A nanobody against a Caldiarchaeum subterraneum signal-transduction protein

The starting design is a nanobody that rests its CDR2 and CDR3 loops on a partly helical face of a signal-transduction protein from Caldiarchaeum subterraneum. Every structure and binding effect described here is predicted by computation, not measured.

Target sequence: MYYVGLLGVKVSEIMSRRVVTAKGDEKLSDIAEKMIQSKVSSVVVVSDGKVAGIVTEKDFVKFFALRVDYDSKISDYMTREVIVVREDASLNEAKNIMVSNNIRHLPVVDRNNNLVGMITVRDIVESVETLV

Starting design: EVQLQESGGGLVQAGGSLRLSCAASGSTFSTKSMGWYRQAPGKQREVVAVIIPSGKAHYVDSVKGRFTISRDNAKNTVYLQMNSLKPEDTAVYYCNVFKFYGEGPGEWGKGTLVTVSS

This is the structural model for those sequences.
Amino acid sequence: MYYVGLLGVKVSEIMSRRVVTAKGDEKLSDIAEKMIQSKVSSVVVVSDGKVAGIVTEKDFVKFFALRVDYDSKISDYMTREVIVVREDASLNEAKNIMVSNNIRHLPVVDRNNNLVGMITVRDIVESVETLV
Amino acid sequence: EVQLQESGGGLVQAGGSLRLSCAASGSTFSTKSMGWYRQAPGKQREVVAVIIPSGKAHYVDSVKGRFTISRDNAKNTVYLQMNSLKPEDTAVYYCNVFKFYGEGPGEWGKGTLVTVSS
């Protein structure tokens, strides 16, 4: 029963539907403040409704260590090769994507590639622990 | 997959200069941030300089003002000009893609040895 439940779980069933977003011209300092106020560990950068990039709280450790100017535009530093997952994908598929690409945050898209959610390693771990 | 070939290392006296080169094949540097890293004996590999696609450069404090990272996108080549070298700069130097998001690169070249004598 528990293993069947895990295999049948879709990303859309556990993802966060409120995704914190930013535009490419926003400053790193404003994005950090947004992350604090929204209590999120990642922000998806959008352009014309589509995923253009992602930035995480761990990225800010690197920005700090490299003395990146806090007034810099996020578009200059964000990851542009954003790996996403479909909302109808299985939880196991999302896990495999994260492991294979060594990433912890996946923007979730619909069939038209519109941003519809966010799923994290923590979301997956918490769902597995619930099913045990 | 990016294949990387570092060159330009050698033995130099303290206060001297070296210029390292990193040629890439099988991929383009133009859209990627690139880094120079170093690994001293018994220590972990660490980034020392980063250049983003726009050409803006960033440095760790220990090399700032002495090292200059640059890129030539036409040749898919990244450079590290190292001036005022200190014995503490002795290490094997590597280049690779630098990612702000996620963990660092998984594959490394052979590197180029820089030895700075006192």
């Amino acid at each position: 029963m528990y293993y069947v439940g895990l295999l049948g779980v879709k990303v859309s069933e556990i993802m966060s539907r409120r995704v914190v977003t930013a535009k490419g011209d926003e400053k790193l300092s404003d994005i950090a403040e947004k992350m604090i106020q929204s209590k999120v560990s990642s922000v998806v950068v959008v352009s014309d409704g589509k995923v253009a990039g992602i930035v995480t709280e761990k990225d800010f450790v690197k920005f700090f260590a490299l003395r990146v100017d806090y007034d810099s535009k996020i578009s200059d530093y964000m990851t542009r090769e954003v790996i996403v997952v479909r909302e109808d994908a299985s939880l196991n598929e999302a896990k495999n994507i994260m492991v294979s690409n060594n990433i912890r945050h996946l923007p979730v898209v619909d069939r038209n590639n519109n941003l519809v959610g966010m799923i994290t390693v923590r979301d997956i771990v918490e769902s597995v622990e619930t099913l045990v | 997959e990016v294949q990387l070939q570092e060159s330009g290392g050698g033995l130099v006296q303290a206060g001297g200069s070296l210029r390292l080169s990193c040629a890439a094949s099988g991929s383009t540097f133009s859209t990627k941030s690139m880094g120079w890293y170093r690994q001293a004996p018994g220590k972990q590999r660490e980034v020392v300089a980063v250049i983003i696609p726009s050409g803006k450069a960033h440095y760790v404090d220990s090399v700032k003002g002495r090292f200059t990272i640059s890129r030539d996108n036409a040749k898919n080549t990244v450079y590290l000009q190292m001036n005022s070298l200190k014995p503490e700069d002795t290490a094997v130097y590597y280049c690779n893609v630098f990612k702000f998001y996620g963990e660092g690169p998984g594959e490394w070249g052979k590197g180029t040895l820089v030895t700075v004598s006192s």

Numbering is sequential along each chain, with no antibody scheme. The binder's Val50, Ile52, His58, Phe98 and Phe100 cover a patch around target Leu66 and Tyr77. Binder Tyr101 reaches target Ile54 and Ile103, and framework Asp61 forms a salt bridge with target Arg67. Each variant makes substitutions in the best binder so far, called the template, and is compared with it.

F100N with Y101H ranks far worse. In CDR3, Phe100 lies against target Phe63, Leu66 and Tyr77, and Tyr101 covers the neighboring surface. Smaller, polar side chains probably give up much of this packing, though the variant has no reliable pose to confirm it.

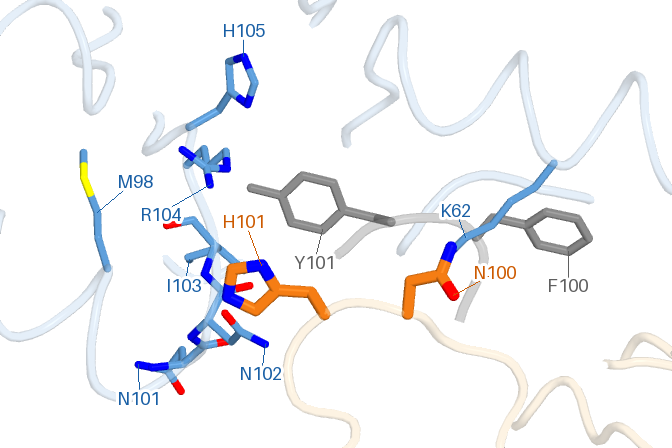
F100N and Y101H are overlaid on the template's pose, with old side chains gray, new ones orange and target residues, including Lys62 and Ile103, blue. Here and below, any dashes link polar atoms that lie close in one sampled model; only those that persist from model to model count as bonds in the text.

S33A with F100I ranks far better and becomes the template. The binder shifts, and Ile100 sits against target Asp59, Tyr77 and Met78. CDR1 position 33, previously without a stable contact, now grazes target Asp76. Binder Tyr101 loses some packing, but framework Val47 reaches target Lys62 and Leu66, and CDR2 Lys56 gains a salt bridge to target Asp69. The compact isoleucine may allow a better seating, although neither substitution is tested alone.

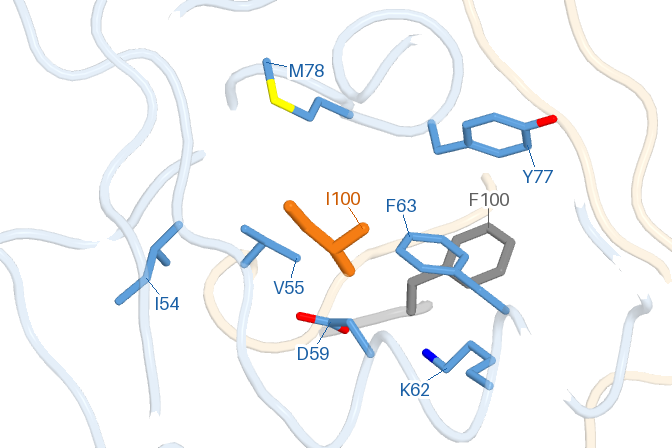
F100I is shown with target Asp59, Phe63, Tyr77 and Met78.

Y101E with G104R is predicted to strengthen binding, and both are carried forward. Glu101 keeps the tyrosine's packing with target Thr56 and Lys58 and its backbone hydrogen bond to target Asp59, while leaving target Ile103. The lysine's positive charge may offset repulsion from that aspartate. Where Gly104 only brushed the surface, Arg104 lies against target Glu81 and bonds with it backbone to backbone, plausibly anchoring CDR3.

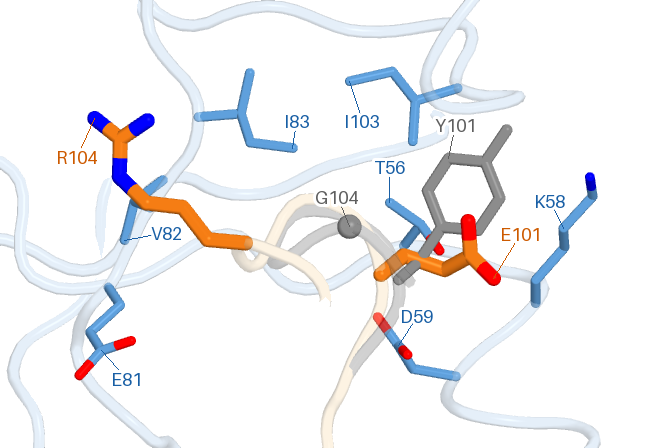
Y101E and G104R are shown with target Lys58, Asp59 and Glu81.

Combining F98Y and G102R ranks far worse. The template's Phe98 nestles among target Lys62, Phe63, Leu66 and Tyr77, and its Gly102 pairs with the backbone of target Ile83. The variant cannot be placed with confidence, so a buried hydroxyl or a crowded arginine is only a possible cause.

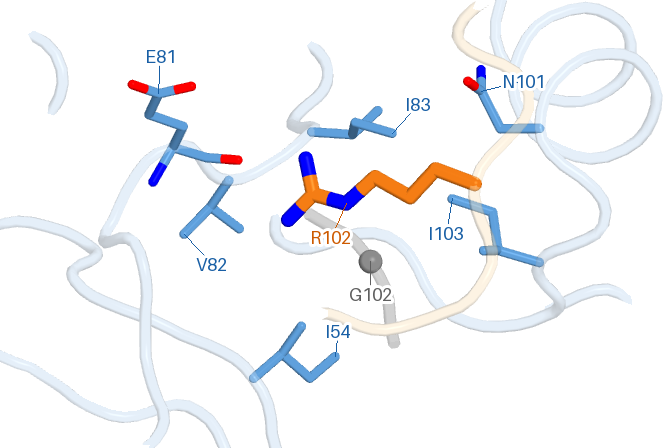
G102R is overlaid on the template's pose near target Ile54, Ile83 and Ile103.

P53I with I100V is predicted to weaken binding greatly. CDR2 position 53 loses its faint contact with target Asp76. Val100, a carbon smaller than isoleucine, still meets target Asp59 and Phe63 but no longer reaches target Tyr77, which suggests an underfilled site. Framework Val60 also leaves target Leu66.

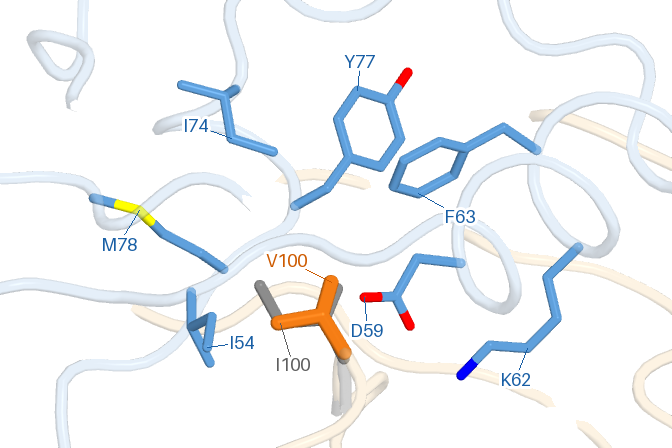
I100V is shown with target Asp59, Phe63 and Tyr77.

The variant carrying Y59R, K99R and E103L ranks far worse. Binder position 59 stays peripheral, while position 99 loses its backbone hydrogen bond to target Lys62. Glu103 bonds to both the side chain and backbone of target Thr79, which a leucine side chain cannot do. The binder moves, and its Ile100 parts from target Tyr77.

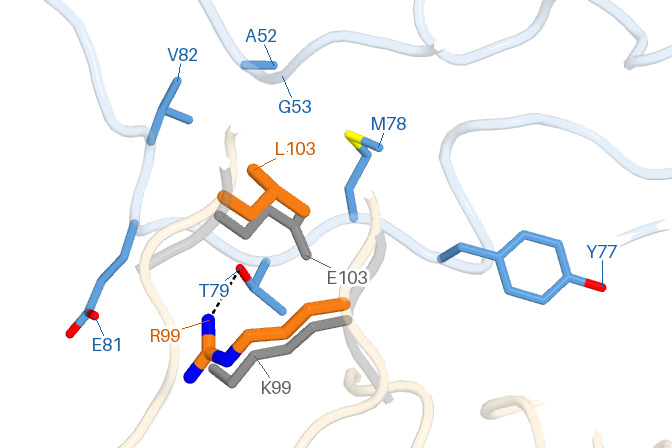
K99R and E103L are shown with target Met78, Thr79 and Glu81.

With G102I and E103H, predicted binding weakens sharply. These substitutions alter the CDR3 stretch that hydrogen-bonds to target Ile83 and Thr79. No dependable pose emerges, but added bulk and the loss of the carboxylate could both disturb this pairing.

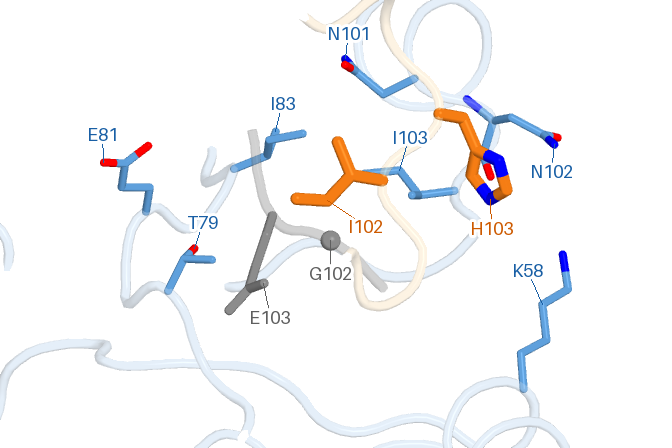
G102I and E103H are overlaid on the template's pose near target Thr79 and Ile83.

R104M with P105I ranks worse. Met104 keeps the backbone bond and packing with target Glu81 and adds target Ile83, while Ile105 loses the proline's light contacts. The contacts alone do not explain the decline. Losing a positive charge near the target glutamate, or the proline's rigidity, may matter.

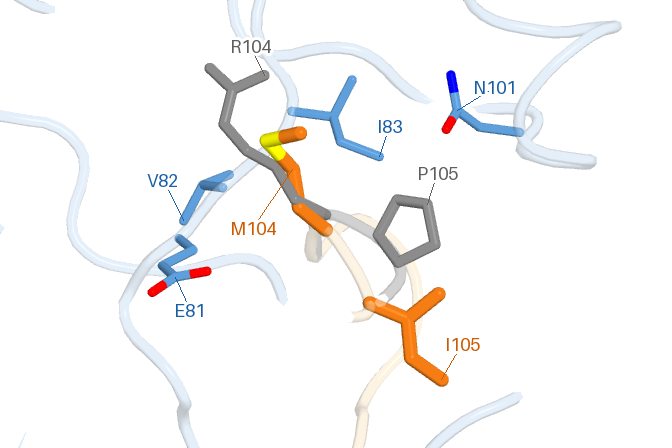
R104M and P105I are shown with target Glu81, Ile83 and Asn101.

Together, K56E, H58W and I100Y rank far worse. Glutamate puts a like charge where Lys56 paired with target Asp69, and larger aromatic side chains replace two residues that touch target Tyr77. Repulsion and crowding are reasonable guesses, since the new pose is uncertain.

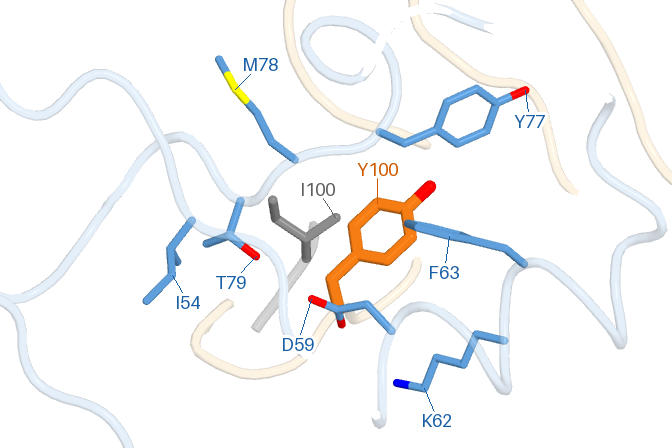
I100Y is shown with target Asp59, Phe63 and Tyr77.

I52T with E103L is predicted to weaken binding greatly. The template's Ile52 rests on target Asp76 and Tyr77, and threonine offers less nonpolar surface. Leu103 again lacks the group that bonds to target Thr79. Either loss could contribute, but there is no trustworthy pose to inspect.

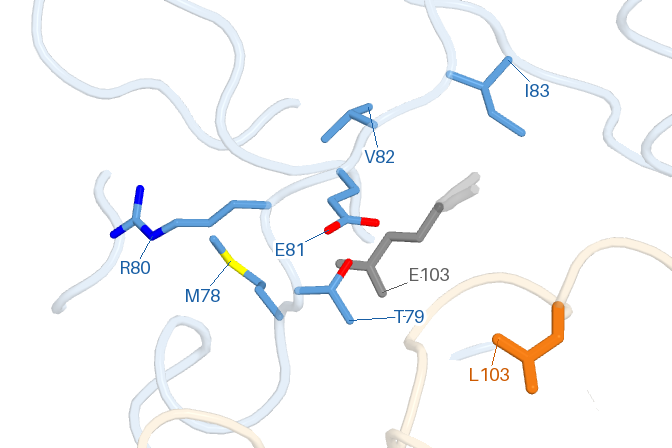
E103L is overlaid on the template's pose near target Met78, Thr79 and Arg80.

Pairing I100E with E101D ranks far worse. Both binder positions adjoin target Asp59 in the template, so the variant would crowd acids together while removing a hydrophobic side chain. This remains an inference, as its placement is unresolved.

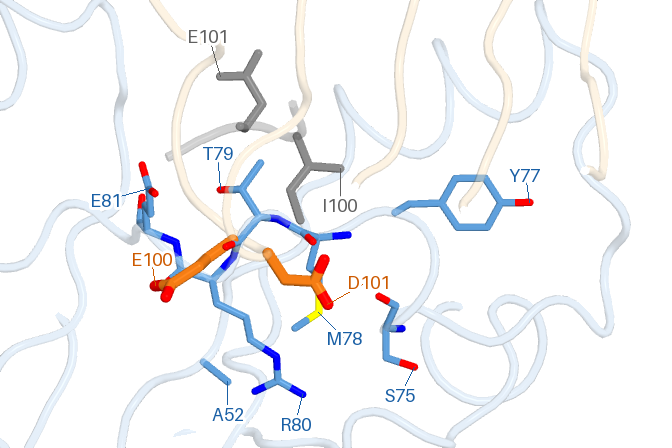
I100E and E101D are overlaid on the template's pose near target Tyr77, Met78 and Thr79.

G102P with P105D ranks far worse. Pro102 touches target Ile83 but loses the glycine's backbone bond to it, perhaps because proline has no amide hydrogen. Binder Glu103 also loses its hold on target Met78 and the Thr79 backbone. Position 105 remains marginal, now skimming target Ser100.

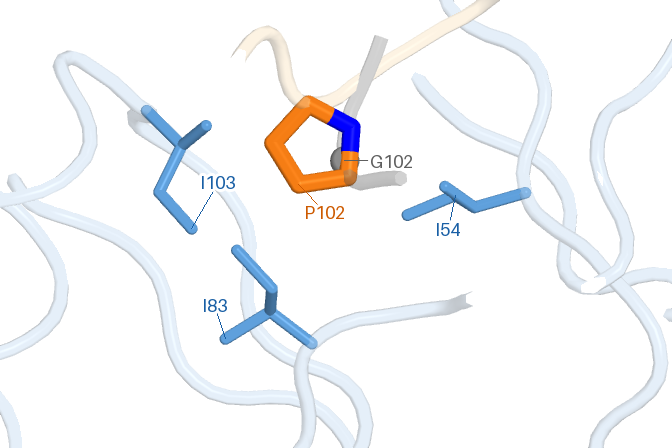
G102P is shown with target Ile54, Ile83 and Ile103.

P53A, H58N and G106Q together rank better, giving a new template. Asn58 gives up the histidine's packing and hydrogen bond with target Tyr77, stays against target Leu66 and Val68, and bonds to the target backbone at Leu66 and Arg67. Gln106 adds a hydrogen bond to target Glu81 where glycine had no lasting contact, and Ala53 drops the light touch on target Asp76. Binder Val50 now reaches target Tyr77, while Ile100 trades target Phe63 for Met78. The new polar contacts may explain the gain, but the credit belongs to the set.

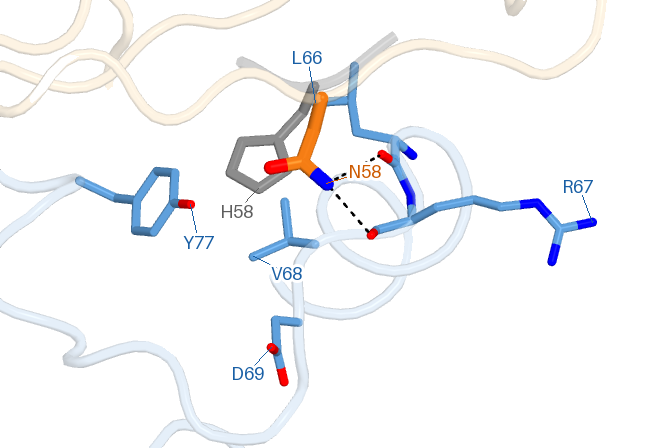
H58N is shown with target Leu66, Arg67, Val68 and Tyr77.

I100V with G102V is predicted to weaken binding greatly. Val102 keeps the backbone bond to target Ile83 and even adds packing with target Ile54, Ile83 and His105. Val100, however, again loses target Tyr77. That recurring loss suggests the isoleucine's reach matters, although valine may also strain the loop at position 102.

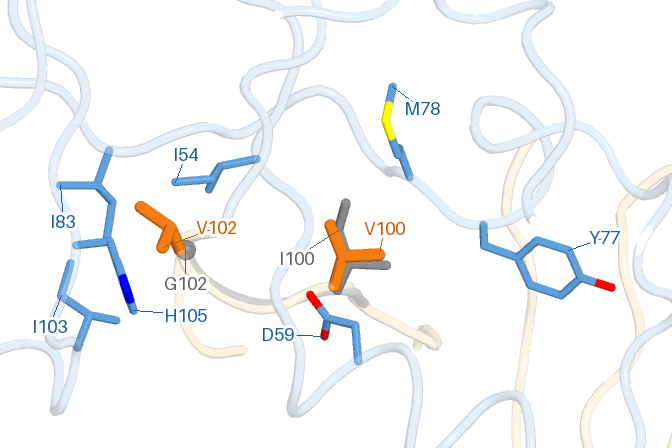
I100V and G102V are shown with target Ile54, Tyr77, Met78 and Ile83.

The combination of I52M, Y59D and R104A ranks far worse. Met52 retains target Tyr77 but not Asp76, and binder positions 59 and 104 lose their backbone bonds to target Leu66 and Glu81, respectively. The binder settles differently, breaking the salt bridge to target Asp69. New hydrogen bonds from its Thr31 and Ser54 apparently do not compensate.

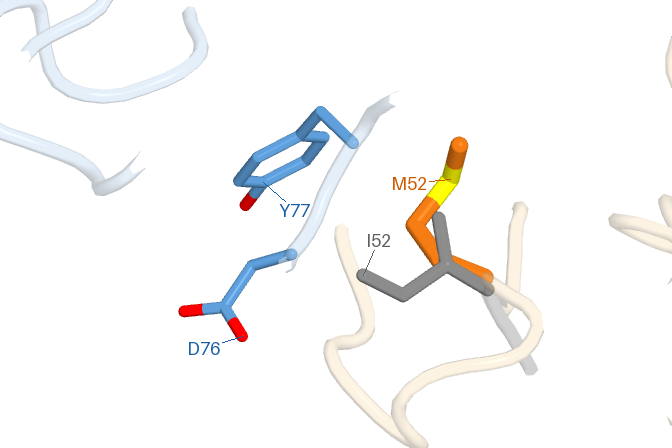
I52M is shown with target Asp76 and Tyr77, with the template overlaid on the variant's pose.

With V50F, Y59W and R104I, predicted binding is much weaker. Phe50 adds target Val68 to the valine's contacts, but Trp59 loses the backbone bond to target Leu66. Ile104 keeps its backbone bond to target Glu81, though without a complementary charge. The larger rings may keep CDR2 from seating closely.

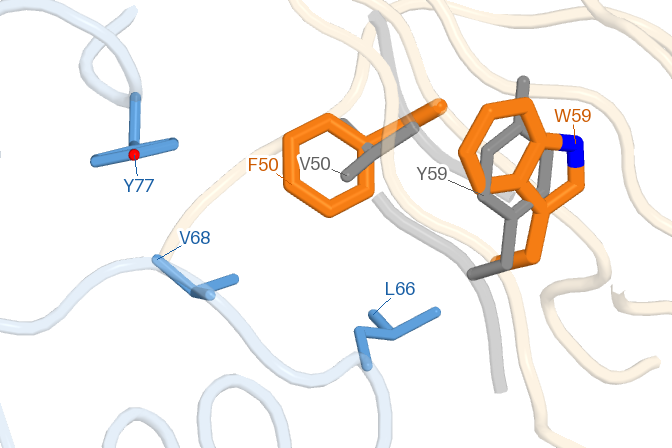
V50F and Y59W are shown with target Leu66, Val68 and Tyr77.

The best design overall carries S33A, P53A, H58N, F100I, Y101E, G104R and G106Q. It ranks far better than the starting design, and its interface is predicted with confidence.

Final design: EVQLQESGGGLVQAGGSLRLSCAASGSTFSTKAMGWYRQAPGKQREVVAVIIASGKANYVDSVKGRFTISRDNAKNTVYLQMNSLKPEDTAVYYCNVFKIEGERPQEWGKGTLVTVSS

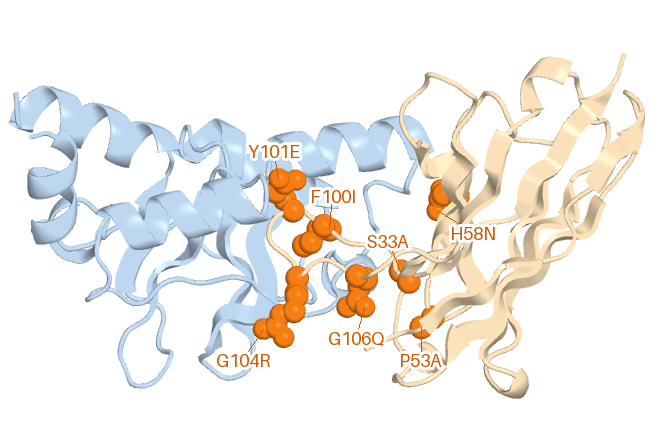
The final complex has the target in pale blue and the binder in pale orange, with side chains that differ from the start as orange spheres.

For this target, the predictions favor a closely fitted hydrophobic center, with the binder's Val47, Val50, Ile52, Phe98 and Ile100 covering target Leu66, Tyr77 and Met78. Beside it they favor a small hydrogen-bonding side chain at binder position 58, and salt bridges from binder Lys32, Lys56 and Asp61 to target Glu81, Asp69 and Arg67, respectively. The backbones of binder Tyr59, Gly102 and Arg104 pair with the target's, while the polar side chains of Glu103 and Gln106 bond to target Thr79 and Glu81.

The predictions disfavor variants with valine, tyrosine or a polar residue at binder position 100, a replacement for Gly102 or Glu103, an uncharged residue at 104, or larger rings around target Leu66. Because the substitutions always come in groups, these preferences are inferences, and an added contact seems worth little when it comes with lost packing on target Tyr77 or broken backbone pairing.